User: The target is a DUF6869 domain-containing protein from Pseudomonadota.

Target sequence: MTEQDFHAWATAYIEAQSQADHINEKHPMWWPIGKFFDLQREHPEDCWRAILAVLDLQPSEKVLGMLAAGPLEDLIEDHGEQFIERIEIEARRRSDFRSLLRGVWKSSTLEIWARVERACEAAT

Starting binder: DDDDDDDDDDDDEEAADILYRLRELRQRIEEKLDAPNSRYRVYYYKQELMALAEEAEKVSSSGGEEIDEEIDLTQDALEEFAEKNQ

A model of the two together, with the target as the first chain:
Amino acid sequence: MTEQDFHAWATAYIEAQSQADHINEKHPMWWPIGKFFDLQREHPEDCWRAILAVLDLQPSEKVLGMLAAGPLEDLIEDHGEQFIERIEIEARRRSDFRSLLRGVWKSSTLEIWARVERACEAAT
Amino acid sequence: DDDDDDDDDDDDEEAADILYRLRELRQRIEEKLDAPNSRYRVYYYKQELMALAEEAEKVSSSGGEEIDEEIDLTQDALEEFAEKNQ
């Protein structure tokens, strides 16, 4: 996928989740939601890039909450060892990412979760 | 028993995978019931259930009754979760 593809996915995701109460799998705006579910197990790198692309568009608190509790929490749960160093780096660099990360509940292993918690607190 | 049959092995594996993922989802929902301020998580779990239910409709297999039962149990768990996290 190209950067333009991730931007299109992120733009559609924000629109879809803003209307989440009206969207099911048959709705034409379902695809950006379903894409995270389709890719999460075997394509976590695309999911990581999509999460960052969504964050970059500065969505509403509702969309950020769903992004944190859904795709980001699932990424940490299923692929935490692969992404924890990148999570630490982004949390150090970006206050918006730290705020997003605070929306994730306890997940993954004890070791990974302890690192996530410290990353949320690593504000400078 | 049925594992040496012809070209339909993929449908049986897909049905088994869907059932496993539904049971995993229900377990996650039940484990997270005590989490405070989980209303956004309710929306996400509803979306995950919708995705799994649609996959199940595409798979015509012997596991359909078990899948339907698990979907119903998961819907009940989500309703209970949503009531506690208003």

Reply: Every structure and outcome here is a model's prediction rather than an experimental measurement.

User: What does Q47→F do in the binder's second helix?

Reply: Q47 hydrogen-bonds to target Q17 and rests against W30, I33 and F37. With phenylalanine, the design is a poorer predicted binder. It has no reliable modelled placement, but losing the hydrogen bond is a plausible cost. The starting design remains the parent.

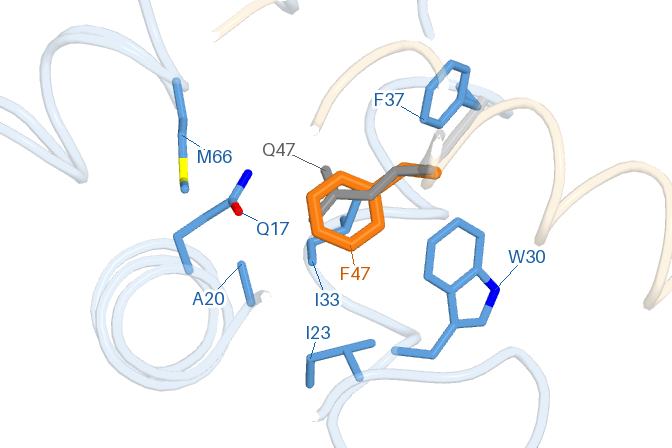
Q47→F, with the old side chain gray, the new one orange, and target residues including Q17, W30 and F37 blue. In every panel, a dashed line is a polar contact in that particular model; the text goes by what most predictions agree on, which may be fewer bonds.

User: What about A51→E, a turn further along?

Reply: A51 touches target F37. Predicted affinity is far lower with glutamate, and the parent stays. The binding geometry is uncertain, though a charge may be poorly accommodated beside that aromatic ring.

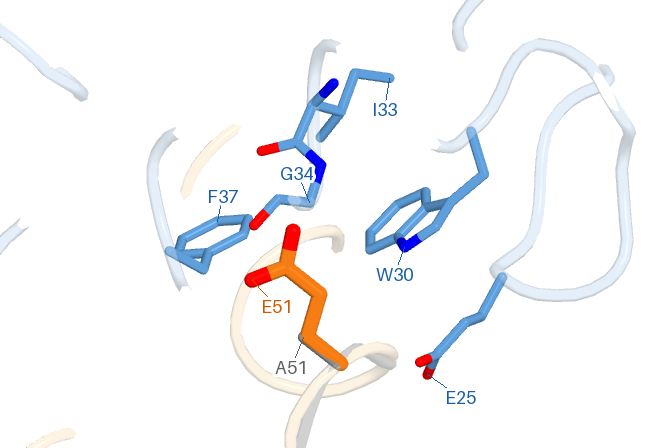
A51→E overlaid on the parent's pose, near target W30, G34 and F37.

User: And Y40→R, early in the second helix?

Reply: Y40 lies against target K62, G65 and M66. The substitution brings a large predicted loss and is dropped. No dependable complex emerges; arginine probably sacrifices ring packing while bringing positive charge near target K62.

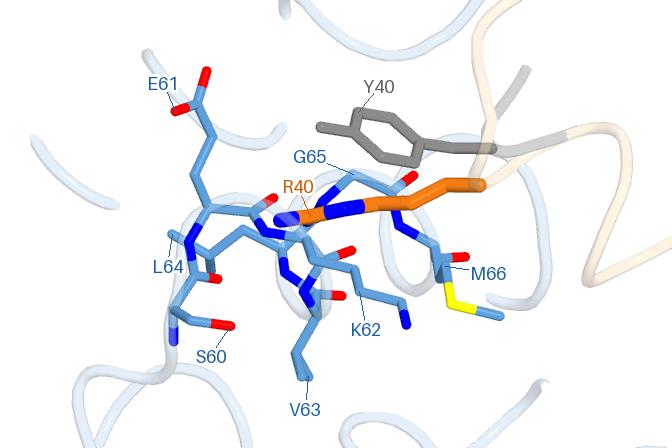
Y40→R overlaid on the parent's pose, near target K62, G65 and M66.

User: How does Y44→E fare in the same helix?

Reply: Y44 contacts target F37, G70 and P71 and hydrogen-bonds to D74. Glutamate is predicted to diminish binding sharply, so the parent stands. Its position is unresolved, but replacing a hydrogen-bonding ring with an acid could repel target D74.

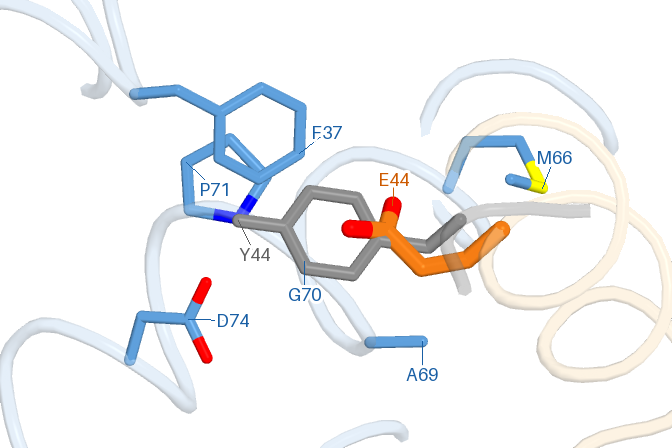
Y44→E beside target F37, G70, P71 and D74.

User: What happens with A51→Y?

Reply: The parent's alanine reaches only target F37. This design is a far better predicted binder and becomes the parent. Y51 packs against target W30, F37 and D38 and hydrogen-bonds to D38. The ring likely fills space that alanine leaves empty, while its hydroxyl suits the acid at the edge of this aromatic patch.

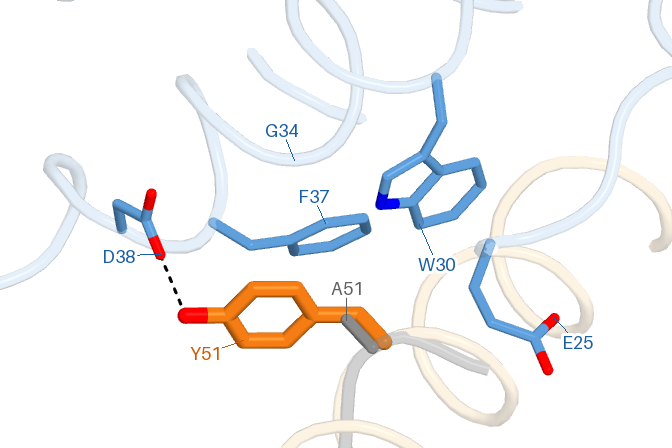
A51→Y beside target W30, F37 and D38.

User: On that parent, what does Q47→H do?

Reply: Q47 bonds to target Q17 amid W30, I33 and F37. Predicted affinity is much lower with histidine, so glutamine stays. No trustworthy pose is available, but a rigid ring, even a polar one, may be unable to match the flexible amide's hydrogen-bond geometry.

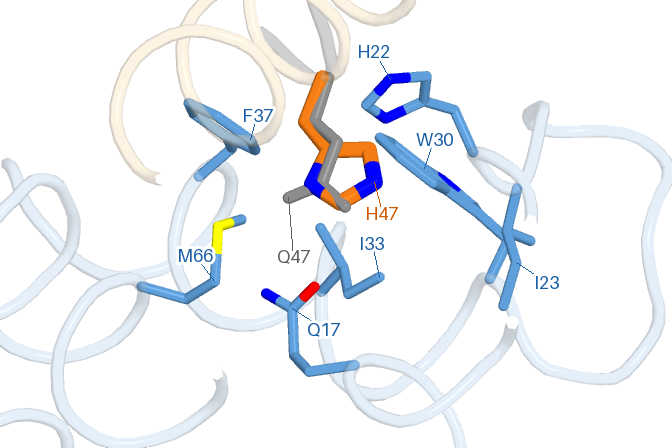
Q47→H among target Q17, W30, I33 and F37.

User: What about A35→L, in the loop between the first two helices?

Reply: A35 sits against target W105. Leucine gives a predicted loss and is not kept. It touches the same tryptophan, while elsewhere binder E54 comes near the like-charged target E25. The larger side chain may shift the binder without finding new partners.

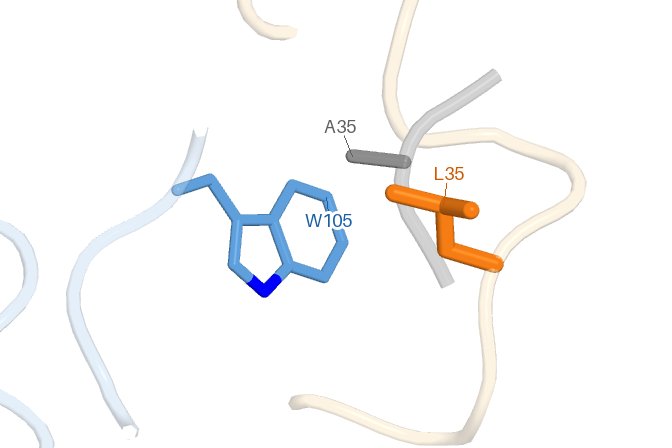
A35→L beside target W105.

User: And E54→L, late in the second helix?

Reply: E54 leans on target E25. The design is a poorer predicted binder, leaving the parent in place. Leucine touches both E25 and W30 on the target and removes an acid beside an acid, so the contacts do not explain the result.

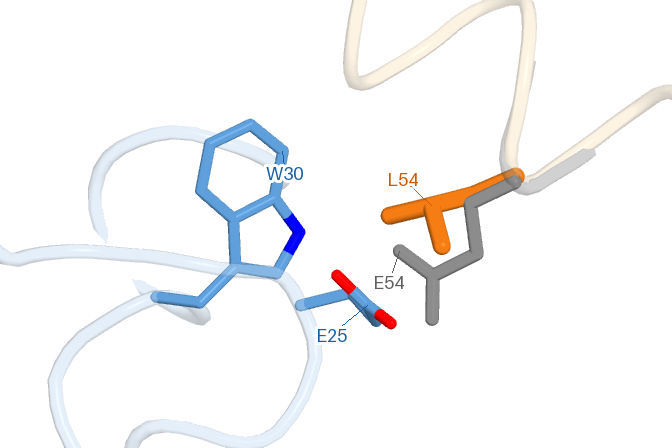
E54→L beside target E25 and W30.

User: What does Y51→Q do?

Reply: Y51 contacts target W30 and F37 and hydrogen-bonds to D38. Glutamine is predicted to diminish binding greatly, so tyrosine is retained. The complex cannot be placed with confidence. An amide can still form hydrogen bonds, which suggests that tyrosine's broad ring or reach matters.

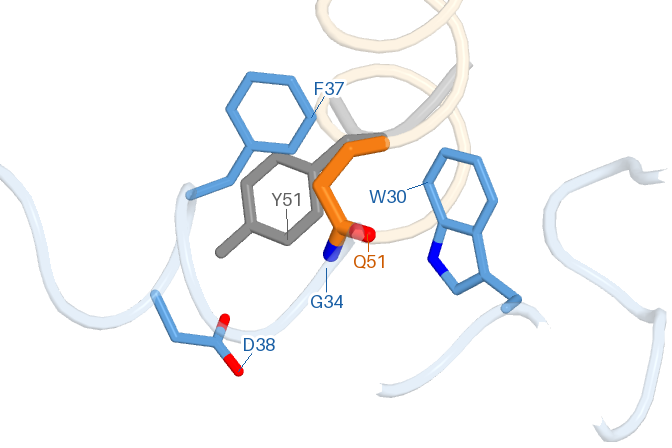
Y51→Q overlaid on the parent's pose, near target W30, F37 and D38.

User: How about Y44→S together with Y51→V?

Reply: Both tyrosines touch target F37, with Y44 bonding to target D74 and Y51 to D38. The pair causes a large predicted loss and is discarded. There is no reliable pose. Removing two rings probably strips away much of the packing, though their separate costs are unknown.

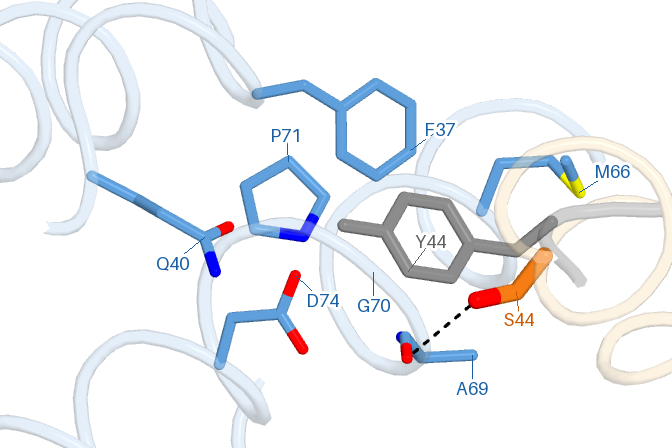
Y44→S beside target F37, G70, P71 and D74.

User: What about R28→K in the first helix, combined with E54→A?

Reply: R28 only grazes target D74, and E54 rests on target E25. Together the substitutions are predicted to boost binding, and both enter the parent. K28 forms a salt bridge with target D74, A54 still touches E25, and binder K32 gains a hydrogen bond to target S107. Better charge pairing and one less acid near target E25 could each help, but neither substitution is tested alone.

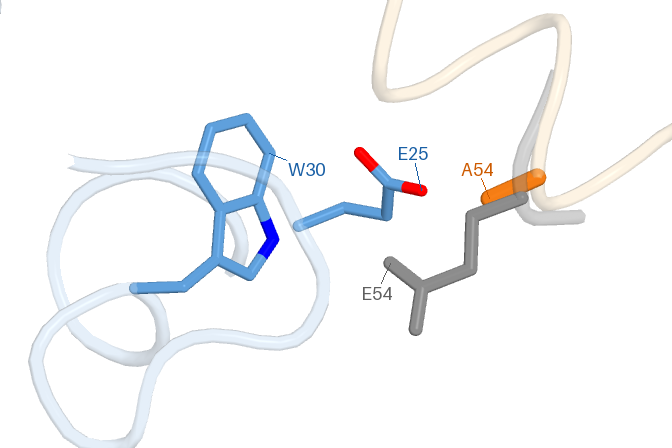
E54→A beside target E25 and W30.

User: What does R41→H do in the binder's second helix?

Reply: Binder R41 touches target A69, forms a salt bridge with E73 and bonds to the G103 backbone. Predicted affinity is about the same, and the parent keeps arginine. Histidine contacts target A69 and W105 and hydrogen-bonds to E73. That may offset the lost bonds, which include those from binder K32 and N37.

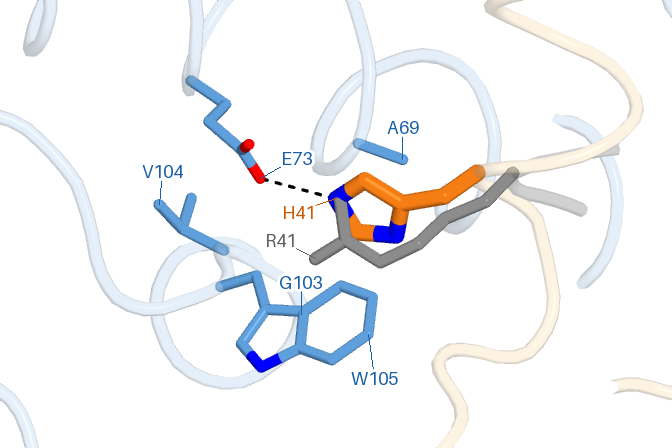
Binder R41→H among target A69, E73, G103 and W105.

User: And A35→M in the loop?

Reply: A35's partner is target W105. Methionine makes a poorer predicted binder and is set aside. It still meets W105, but binder K32 and N37 lose hydrogen bonds to target S107 and G103, despite contacts gained elsewhere. As with leucine, extra bulk seems to disturb the fit.

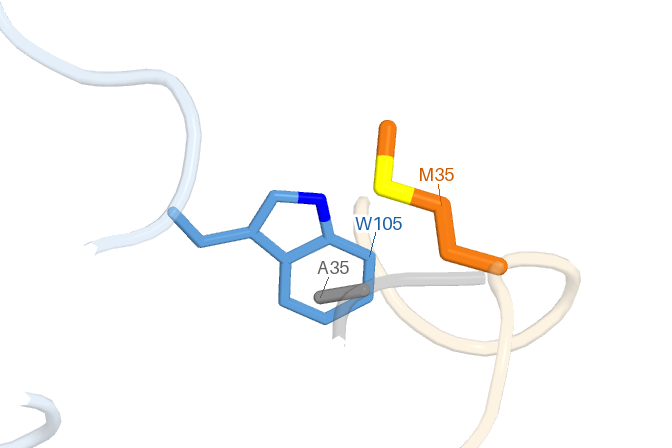
A35→M beside target W105, with the parent overlaid on the new pose.

User: How does R21→Y fare in the first helix?

Reply: Binder R21 lies against target R41, putting two positive charges close together. Predicted binding is essentially unchanged, so the parent stays. Tyrosine keeps the contact without the repulsion, but binder D17 loses its salt bridge to that arginine, and binder K32 its bond to the target K106 backbone. These effects may cancel.

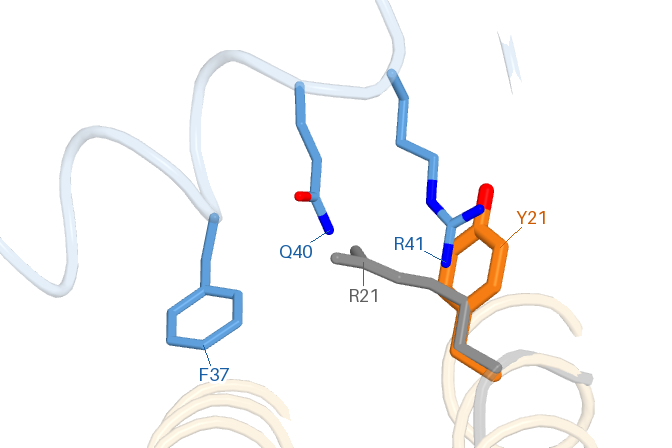
R21→Y near target F37, Q40 and R41.

User: What about I18→T in the first helix, along with Q47→F?

Reply: I18 has no consistent target contact, while Q47 bonds to target Q17 and touches W30, I33 and F37. Predicted affinity is lower, and neither substitution is kept. T18 also lacks a steady partner. F47 adds target A20, I23 and M66 to its packing but loses the Q17 bond, and binder K32 and N37 lose hydrogen bonds too. The earlier Q47→F design points to phenylalanine as the likely cause: wider packing apparently cannot replace glutamine's polar fit.

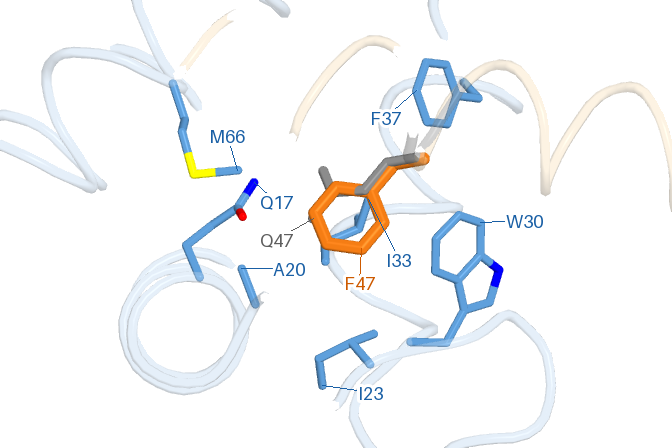
Q47→F among target Q17, A20, I23, W30 and M66.

User: What happens with E31→R in the first helix?

Reply: E31 just brushes target W105. The charge reversal leaves predicted affinity roughly level and is not carried forward. Arginine makes only glancing contact with target E77, so this position is probably too peripheral to matter much.

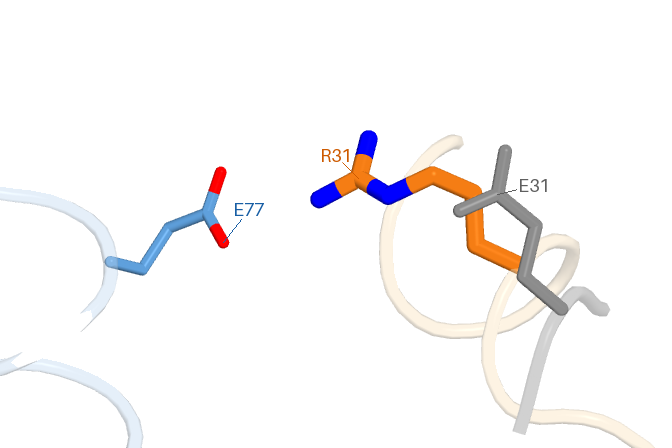
E31→R near target E77.

User: And Y44→H?

Reply: Y44 covers target F37, G70 and P71 and bonds to D74. Histidine yields a predicted gain and joins the parent. It gives up target P71 but retains the other contacts, including the hydrogen bond. Binder R21 now bonds to the target F37 backbone and binder Y43 reaches target A20, although backbone bonds to target K106 and G103 disappear. A smaller hydrogen-bonding ring may let the helix settle more comfortably.

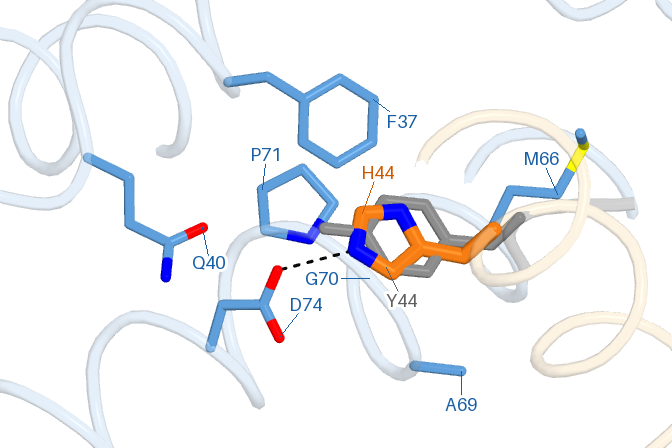
Y44→H beside target F37, G70, P71 and D74.

User: What does K32→N do, late in the first helix?

Reply: K32 forms a salt bridge with target E73, lies against W105 and bonds to S107. Asparagine is predicted to diminish binding, so lysine stays. Of those contacts only W105 survives, and binder K28 also loses its bridge to target D74. The short, neutral side chain likely lacks the reach and charge for this acidic patch.

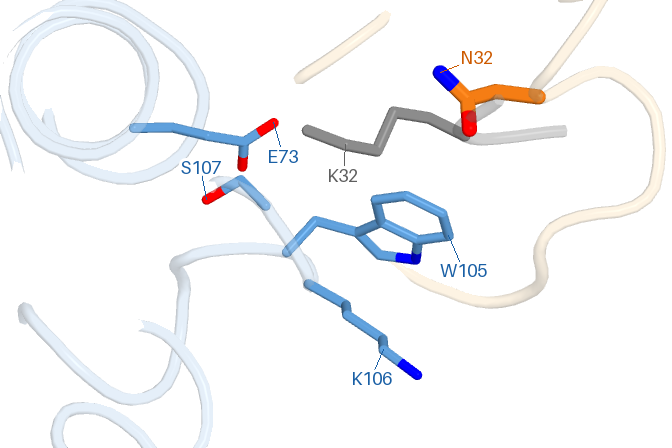
K32→N near target E73, W105 and S107.

User: How about Y40→Q?

Reply: Y40 spans target K62, G65 and M66. The design is a poorer predicted binder, and the parent stands. Glutamine keeps target G65 and M66 but misses K62, while contacts with target S107 and A20 lapse elsewhere. Taken with the arginine result, this suggests that a flat ring suits this surface better than a flexible polar chain.

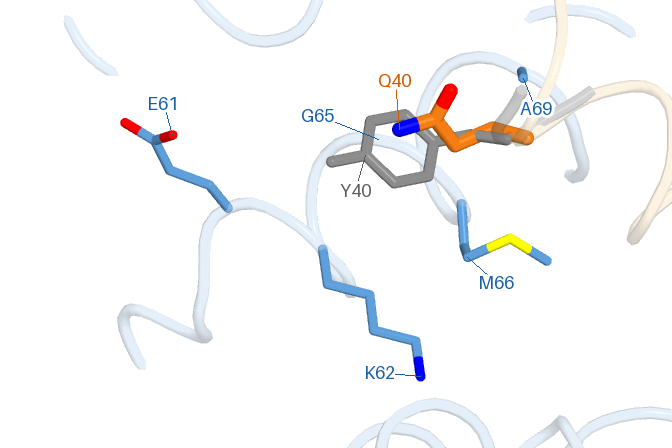
Y40→Q beside target K62, G65 and M66.

User: Which design is best overall?

Reply: The design carrying R28→K, Y44→H, A51→Y and E54→A, whose predicted affinity is far higher than the starting binder's.

Final binder: DDDDDDDDDDDDEEAADILYRLRELRQKIEEKLDAPNSRYRVYHYKQELMYLAAEAEKVSSSGGEEIDEEIDLTQDALEEFAEKNQ

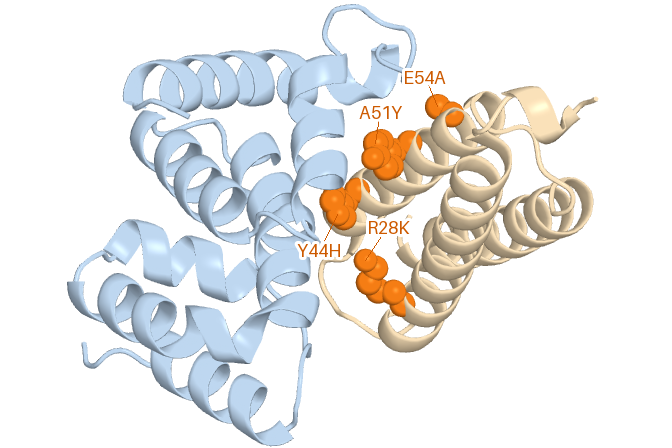
The final complex, with the target pale blue, the binder pale orange, and side chains that differ from the start as orange spheres.

User: What does this target want from a binder?

Reply: The predictions favor a second helix that combines ring packing with well-placed hydrogen bonds. Binder position 51 does best with tyrosine, covering target W30 and F37 while bonding to D38. Position 44 favors a ring that can bond to target D74, with histidine ahead of tyrosine. Position 47 favors glutamine for target Q17, and position 40 tyrosine against target K62, G65 and M66.

Around that core, the predictions favor lysine at binder position 32, facing target E73, and a small alanine at 35 against target W105. Lysine at 28 and alanine at 54 are supported only as a pair. Positions 21, 31 and 41 each tolerate the one alternative tried.

They disfavor glutamate at binder positions 44 and 51, giving up the rings at 40, 44 or 51, putting a ring at 47, adding bulk at 35, leucine at 54, and a short neutral residue at 32. Extra hydrophobic contact alone does not ensure higher predicted affinity.